# A nanobody on the helical face of an acyl carrier protein

The surface this nanobody covers is mostly helical, with exposed hydrophobic side chains bordered by acidic and polar ones. It belongs to an acyl carrier protein from Acidobacteriota.

Target sequence: MSNQELTERVRGIIAASQHLAPEKVTADSTFEELGIDSLDGINILFAVESEFNINIPDDAAQSIRSVRDVVDGIAKLLDQGQEGQAALRA

Starting nanobody: QVQLVETGGGLVQPGGSLRLSCTASGFTSSEGIITWYRQAPGKQRELVAVILTSYDETNYTDSVRGRFTISRDNTKNMVYLQMNSLKPEDTAVYYCNVGLRPSWGQGTQVTVSS

Here is the predicted structure of the unmutated complex.
């Protein structure tokens, strides 16, 4: 999955969850700018875990403050999954 | 493996108070993301309160803000939800959770009725 494709899916999840127009949620939007508080952020991350079938570590989850933070975190977790499988076969 | 036990529910009149408690094996109340959820009959489970322990930050859904207080006692490894000024709309099964992954215990029933 390309980073652009991932970004678009994350923007969609956040816009739907927060009842925002999709064009208001950009790749660099902060949660504060969008009116997303820490409780809303937890709900968003729960939806992200379900959508991408990933497990976000609690310390990483607590530090997320922007759309870019979410996208970067997902990309890292998906890459680690692929690397983990390769290591087991090596 | 986390095992969660919620207690402190009961029947209370409108305007009353209850204090819910949560104990869990396999986690410490000093770390992670600590939450309370509730599920009313026929409704989806909703997040009510959260502690982000890395930042010592708490937050609440609007319908309970100012009435409910999430807290913890790290010496006893306990998490609490103090519920004041209870309303019939607060009637639900209440669940605590640790982390983002759902690990649902049996919950504790809170019923607010005159």
């Amino acid at each position: 999955m390309s980073n652009q494709e991932l970004t678009e899916r994350v923007r969609g999840i956040i816009a739907a969850s927060q009842h925002l127009a999709p064009e208001k949620v950009t790749a660099d939007s902060t949660f504060e700018e969008l009116g997303i508080d820490s409780l809303d952020g937890i709900n968003i991350l729960f939806a992200v875990e379900s959508e991408f079938n990933i497990n976000i570590p609690d310390d990483a989850a607590q530090s997320i403050r922007s759309v870019r933070d979410v996208v970067d975190g997902i990309a890292k977790l998906l890459d680690q999954g692929q690397e983990g499988q390769a290591a087991l076969r090596a | 493996q986390v095992q969660l036990v919620e207690t402190g529910g009961g029947l209370v009149q409108p305007g009353g108070s209850l204090r819910l408690s949560c104990t869990a094996s396999g986690f410490t109340s000093s770390e992670g993301i600590i939450t309370w959820y509730r599920q009313a009959p026929g409704k989806q489970r909703e997040l009510v309160a959260v502690i982000l322990t890395s930042y010592d930050e708490t937050n609440y859904t609007d319908s309970v803000r100012g009435r409910f207080t999430i807290s913890r006692d790290n010496t006893k490894n306990m998490v609490y939800l103090q519920m004041n000024s209870l309303k019939p709309e607060d009637t639900a099964v209440y669940y605590c959770n640790v982390g983002l992954r759902p690990s649902w215990g049996q919950g504790t029933q809170v019923t607010v009725s005159s």

Residues are numbered sequentially along each chain, without an antibody numbering scheme. Every structure and effect on binding described here comes from computation, not experiment. Each candidate is built from, and compared with, the best design so far, called the template. Mutations always refer to the binder.

## The starting contacts of CDR1, CDR2 and CDR3

The first candidate combines L52T in CDR2 with R101T in CDR3, and it scores far below the starting design. In the template, L52 packs against target Q62, while R101 lies against target N55 and hydrogen-bonds to it. Threonine is shorter than either and may reach neither partner, but the candidate has no reliable pose in which to check this.

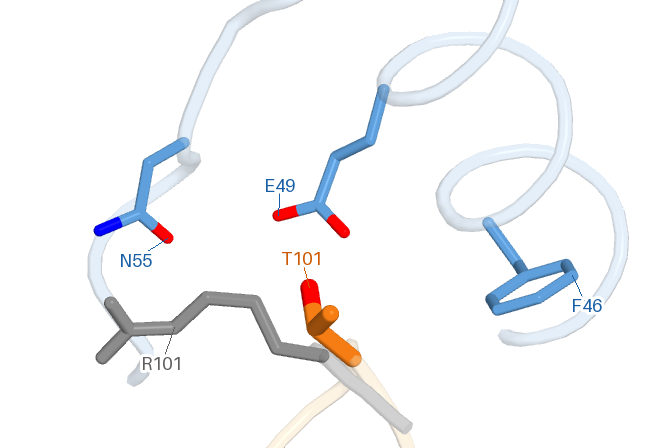
R101T near target F46, E49 and N55, with the variant overlaid on the earlier pose; in close-ups the old side chain is gray, the new one orange and the target's residues blue. Only one of the repeated predictions is pictured each time, with dashes for its possible hydrogen bonds; some don't hold up in repeat predictions, and the text doesn't count them.

With I33K in CDR1 and N59E in CDR2, predicted affinity decreases sharply. Binder I33 rests on target I42, D58 and Q62, and binder N59 hydrogen-bonds to target D37 and S38. The new complex is too uncertain to inspect, though a charge beside hydrophobic I42 and a carboxylate beside acidic D37 are both plausible liabilities.

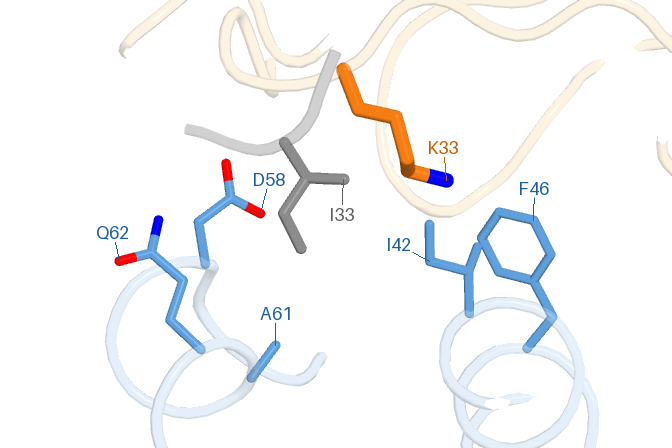
I33K with target I42, F46, D58, A61 and Q62.

Pairing T28S in CDR1 with Y55D in CDR2 has a strongly negative predicted effect. Binder T28 has no steady contact, whereas Y55 packs on target Q62 and S63. Trading that ring for a short acid is the likelier cause, although the mutations are not tested apart and no dependable pose emerges.

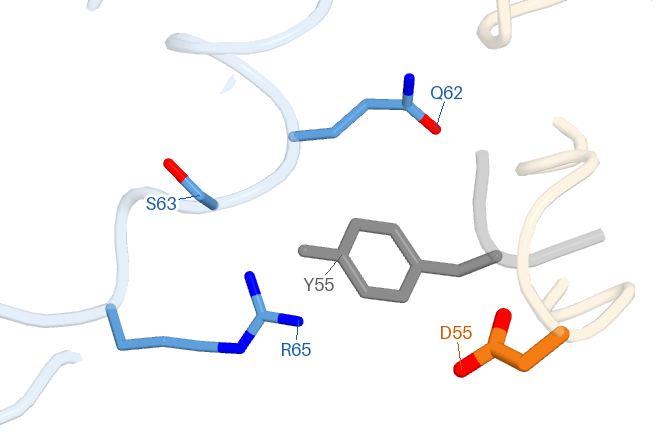
Y55D with target Q62, S63 and R65.

The candidate carrying T53H in CDR2 and R101K scores below the template. Binder T53 hydrogen-bonds to target Q62 through its backbone, which histidine could in principle also do. Lysine retains the charge of R101 but offers target N55 a different bonding geometry. With the pose unresolved, the contacts cannot explain the decline.

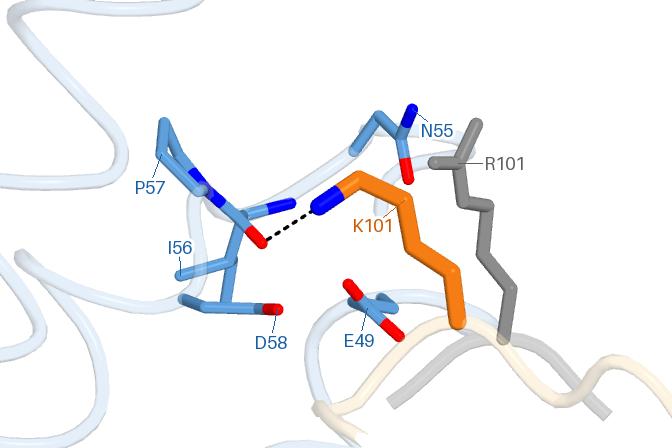
R101K with target E49, N55, I56, P57 and D58.

## The target's helix from S38 to E49 and its surroundings

E31R in CDR1, L52F and P102R in CDR3 come together, and predicted affinity increases. The ring of F52 packs on target S38 and I42, where leucine lay against Q62. R102 keeps proline's contact with target F46 and adds a salt bridge to E49. R31 only grazes target D58, but replacing an acid with a base should suit this acidic neighborhood.

Elsewhere, binder I33 gains packing on target A61 and binder Y55 bonds to the backbone of target Q62, while I33 releases target D58 and binder G32 loses its backbone bond to Q62. No single mutation can take the credit, and all three enter the template.

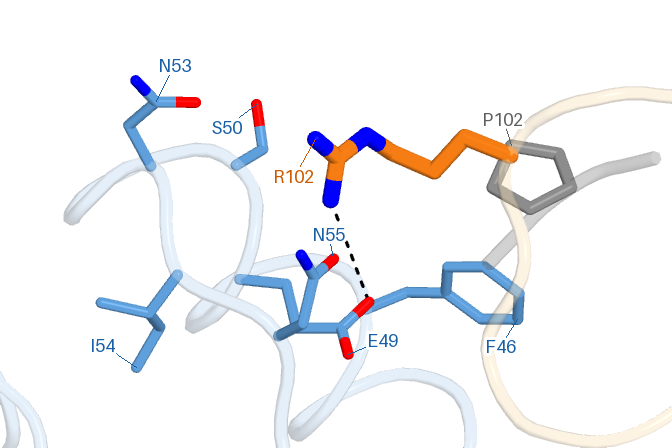
P102R with target F46, E49, S50, N53, I54 and N55.

G32E in CDR1 together with F52A scores far below this template. Alanine removes the ring that covers target S38 and I42. Glutamate brings bulk and negative charge to a position where glycine just brushes target D58 and Q62. Either could be costly, but the model cannot place the binder with confidence.

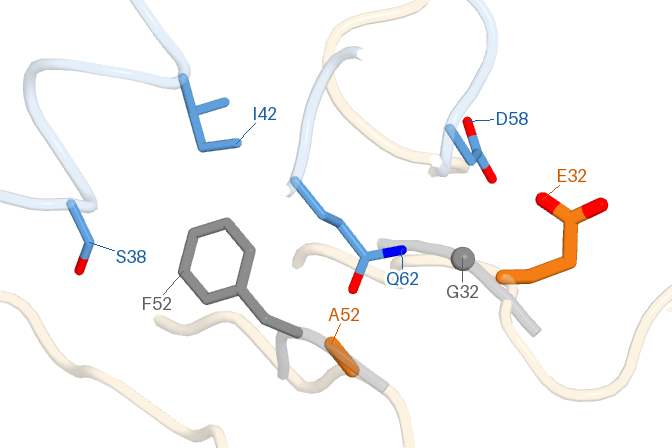
F52A and G32E near target S38, I42, D58 and Q62, with the variant overlaid on the earlier pose.

For F52L, N59W and the CDR3 mutation G99K, the predicted effect is strongly negative. Leucine gives up the aromatic ring, and tryptophan replaces a small amide that bonds to target S38 and packs on L39. Lysine adds a long chain where glycine lies close to target D58. Crowding is one possible reading, with no trustworthy pose to confirm it.

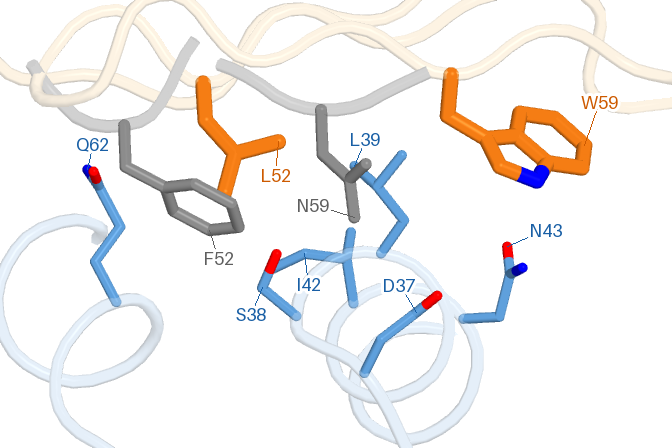
F52L and N59W with target D37, S38, L39, I42, N43 and Q62.

L100V and R102K, both in CDR3, bring a large decrease in predicted affinity. Binder L100 spans target I42, L45, F46, E49 and I56, whereas valine packs on E49 alone. K102 still lies on target F46 but forms no salt bridge, and binder T53 loses its bond to target Q62. Both swaps preserve chemical class, which suggests that reach and shape matter here too.

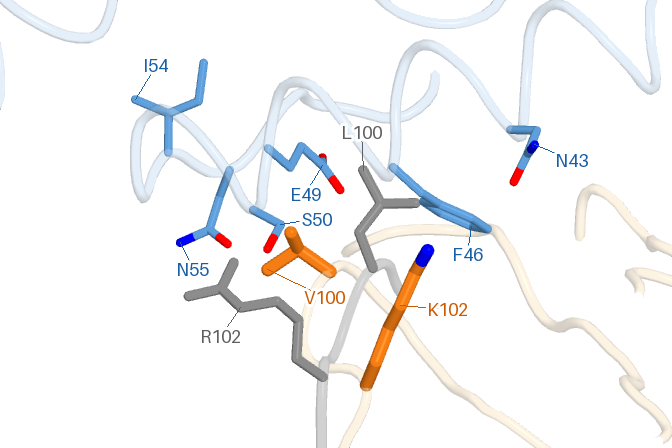
L100V and R102K near target F46, E49, I54 and N55, with the old binder overlaid on the new pose.

The next candidate has F52L, N59G and R102E, and it scores below the template. L52 touches target S38 and Q62 but leaves I42, while G59 gives up the hydrogen bond to target S38. E102 has no steady partner, as might be expected of an acid replacing the partner of target E49. Binder T53 and Y55 also lose their bonds to target Q62. The gains, including a salt bridge from binder E57 to target R65, apparently do not compensate.

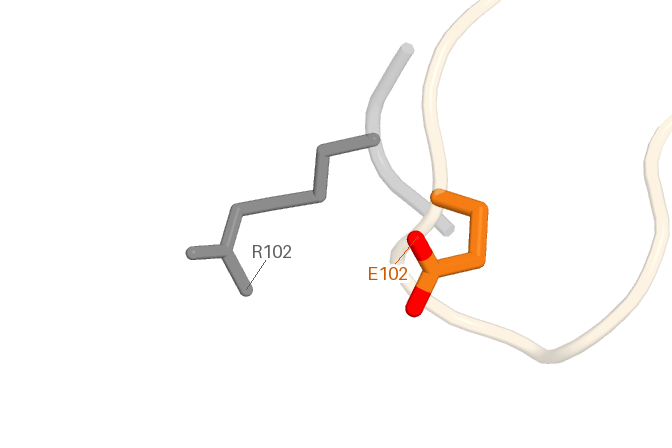
R102E, with the old binder overlaid on the new pose and no target residue close enough to draw.

## The patch around target D58 and Q62

When G32N is joined by N97K in CDR3, predicted affinity decreases steeply. N32 makes new hydrogen bonds to target D58 and D59, and K97, like the asparagine before it, hardly meets target F46. Binder I33 and N59 each gain a bond as well. However, binder T53, S54 and Y55 all lose bonds to target Q62, suggesting that the new contacts come at the expense of CDR2's fit.

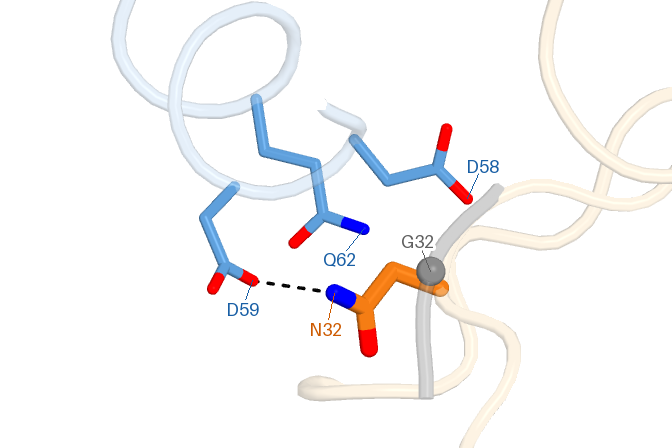
G32N with target D58, D59 and Q62.

G32L with the CDR2 mutations S54Y and Y55F has a large negative predicted effect. L32 packs on target D58, D59 and Q62 and adds backbone bonds. Y54 keeps only the backbone bond of serine's two links to target Q62. F55 still packs there but, lacking a hydroxyl, no longer bonds to that residue's backbone, and binder T53 loses its bond too. Again, extra contact at binder position 32 coincides with fewer bonds from CDR2.

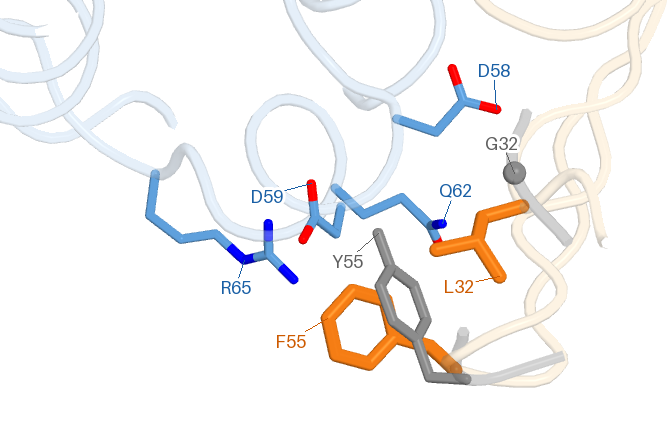
G32L and Y55F with target D58, D59, Q62 and R65.

## Between target E49 and D58, and the neighboring contacts

The CDR3 pair L100R and R101Q scores above the template. R100 preserves leucine's packing on target I42, L45, F46 and E49, forms salt bridges with E49 and D58, and hydrogen-bonds to the backbone of I56. Arginine appears to suit this site because its hydrocarbon stem covers a hydrophobic floor while its charged tip reaches the acidic rim.

Binder position 101 makes only slight contact with target F46, before and after. Binder I33 regains target D58, while R102 gives up its F46 packing and E49 salt bridge. The contacts point to R100 as the main contributor, though it is not tested alone. Both mutations are carried forward.

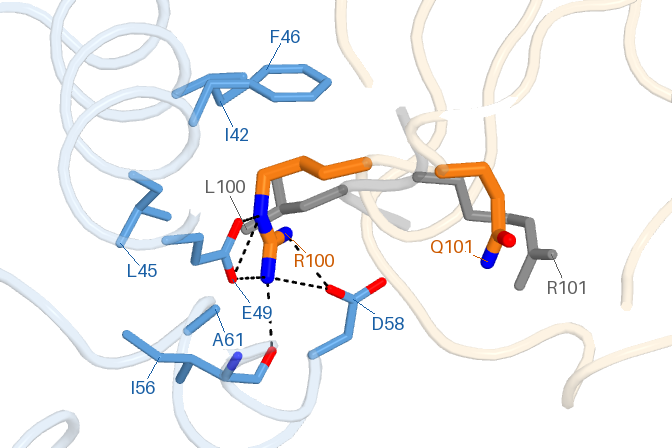
L100R and R101Q with target I42, L45, F46, E49, I56 and D58.

Combining F52L with S54I decreases predicted affinity. Binder I54 trades serine's side-chain bond for packing on target D59 and Q62, keeping the backbone bond to Q62. L52 leaves target S38 and I42 for Q62, binder R100 also loses I42, and binder Y55 loses its bond to the Q62 backbone. Thinner coverage of target I42 may explain the drop.

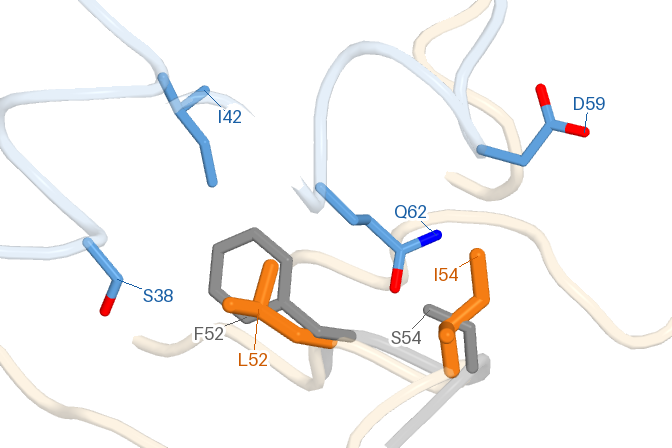
F52L and S54I with target S38, I42, D59 and Q62.

A candidate with V50W in CDR2, R100E and Q101L scores far below the template. Glutamate would face target E49 and D58, the two acids that arginine bridges, and tryptophan may overfill the place where valine packs on target L39 and I42. Binder Q101 has little contact to lose. These remain inferences, since no convincing pose is found.

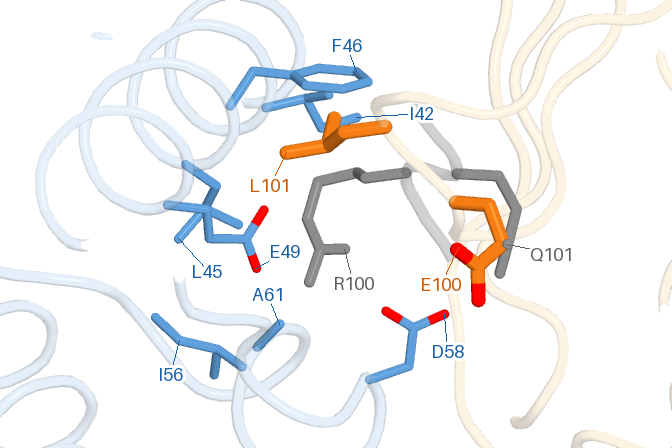
R100E and Q101L near target I42, F46, E49, I56 and D58, with the variant overlaid on the earlier pose.

The predicted effect of I33Y plus R100L is strongly negative. Leucine is compatible with position 100 in earlier templates, but it cannot form arginine's salt bridges. Tyrosine may be too large for the spot where isoleucine fits against target I42, D58, A61 and Q62. The binder's placement is uncertain, so the two costs cannot be separated.

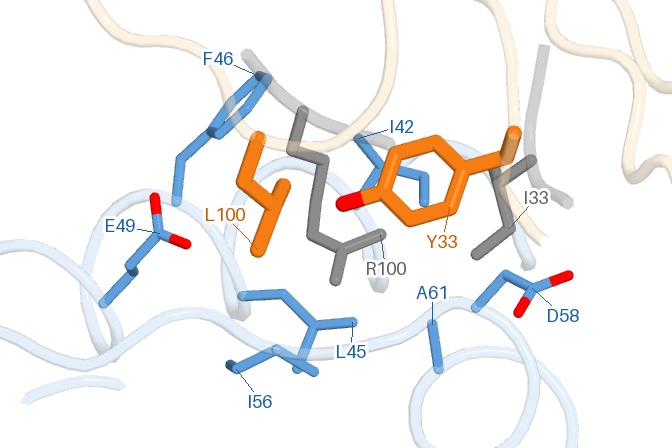
R100L and I33Y with target I42, L45, F46, E49, D58 and A61.

With I33S and R102Q, predicted affinity decreases greatly. S33 retains the backbone bond to target D58 but none of isoleucine's packing. In the template, R102 hydrogen-bonds to target N55 and the backbones of target E49 and I54, whereas glutamine just packs on F46. Binder T53, S54 and Y55 all lose bonds to target Q62, so the disturbance seems to spread into CDR2.

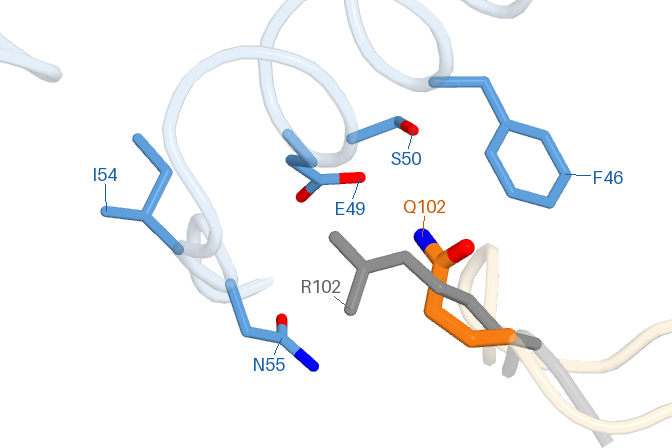
R102Q with target F46, E49, S50, I54 and N55.

S29L in CDR1 with S54I scores above the template. Binder I54 again packs on target D59 and Q62 while keeping its backbone bond. Binder R31 gains a backbone bond to target Q62, and binder V50 loses contact with target I42. Position 29 has no steady contact as serine or leucine, so the contacts assign it no role. Because S54I scores lower when paired with F52L, losing the ring is the likely fault in that earlier pair, although a contribution from S29L cannot be excluded. Both mutations are kept.

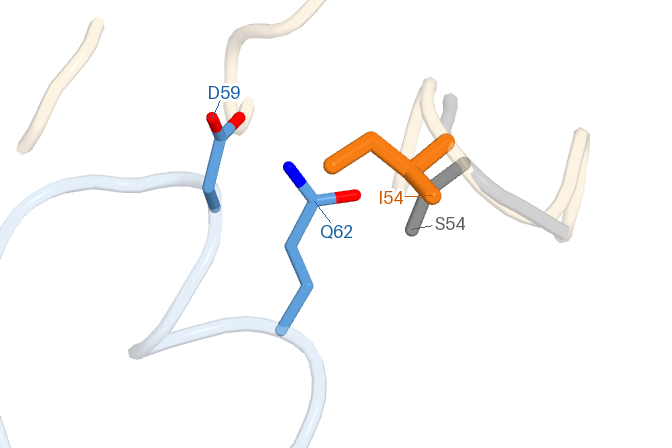
S54I with target D59 and Q62.

## The whole interface

The best design carries S29L, E31R, L52F, S54I, L100R, R101Q and P102R. It scores far above the start, and its interface is predicted with confidence.

Final nanobody: QVQLVETGGGLVQPGGSLRLSCTASGFTLSRGIITWYRQAPGKQRELVAVIFTIYDETNYTDSVRGRFTISRDNTKNMVYLQMNSLKPEDTAVYYCNVGRQRSWGQGTQVTVSS

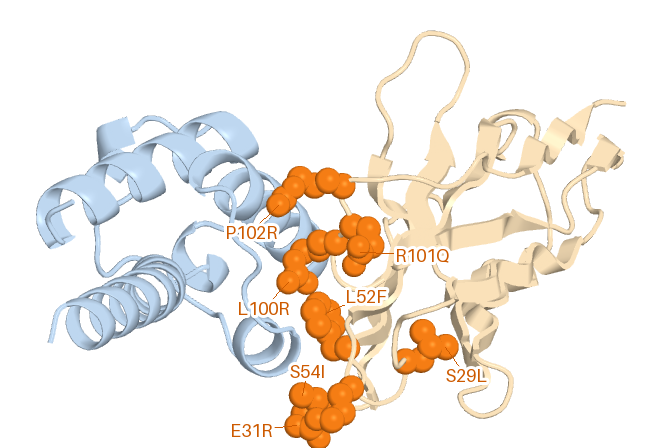
The final complex, with the target in pale blue, the binder in pale orange and side chains that differ from the start as orange spheres.

The predictions favor a binder that covers the target's hydrophobic helix and answers the acids beside it. At binder position 100, that means a long, positively charged side chain, packing on target I42, L45 and F46 while bridging E49 and D58. Position 52 favors an aromatic ring over target S38 and I42, and position 33 a medium-sized aliphatic side chain against I42 and A61. Framework residues Y37 and W104 of the binder cover target F46, and binder L47 and V50 cover target L39.

Target Q62 is the polar hub, held by the backbones of binder R31, T53 and I54, with binder Y55 packed alongside. Binder R31 also pairs with target D59, and the small amide of binder N59 bonds to target S38. Arginine at binder position 102 accompanies every improvement, though it has no steady contact in the final model.

The predictions disfavor acids facing target D37, E49 or D58, shorter side chains at binder positions 52 and 100, and replacements for binder G32 or I33. Since mutations always come in groups, these preferences are inferred. New contacts are also a poor bargain in these models when they cost CDR2 its backbone bonds to target Q62.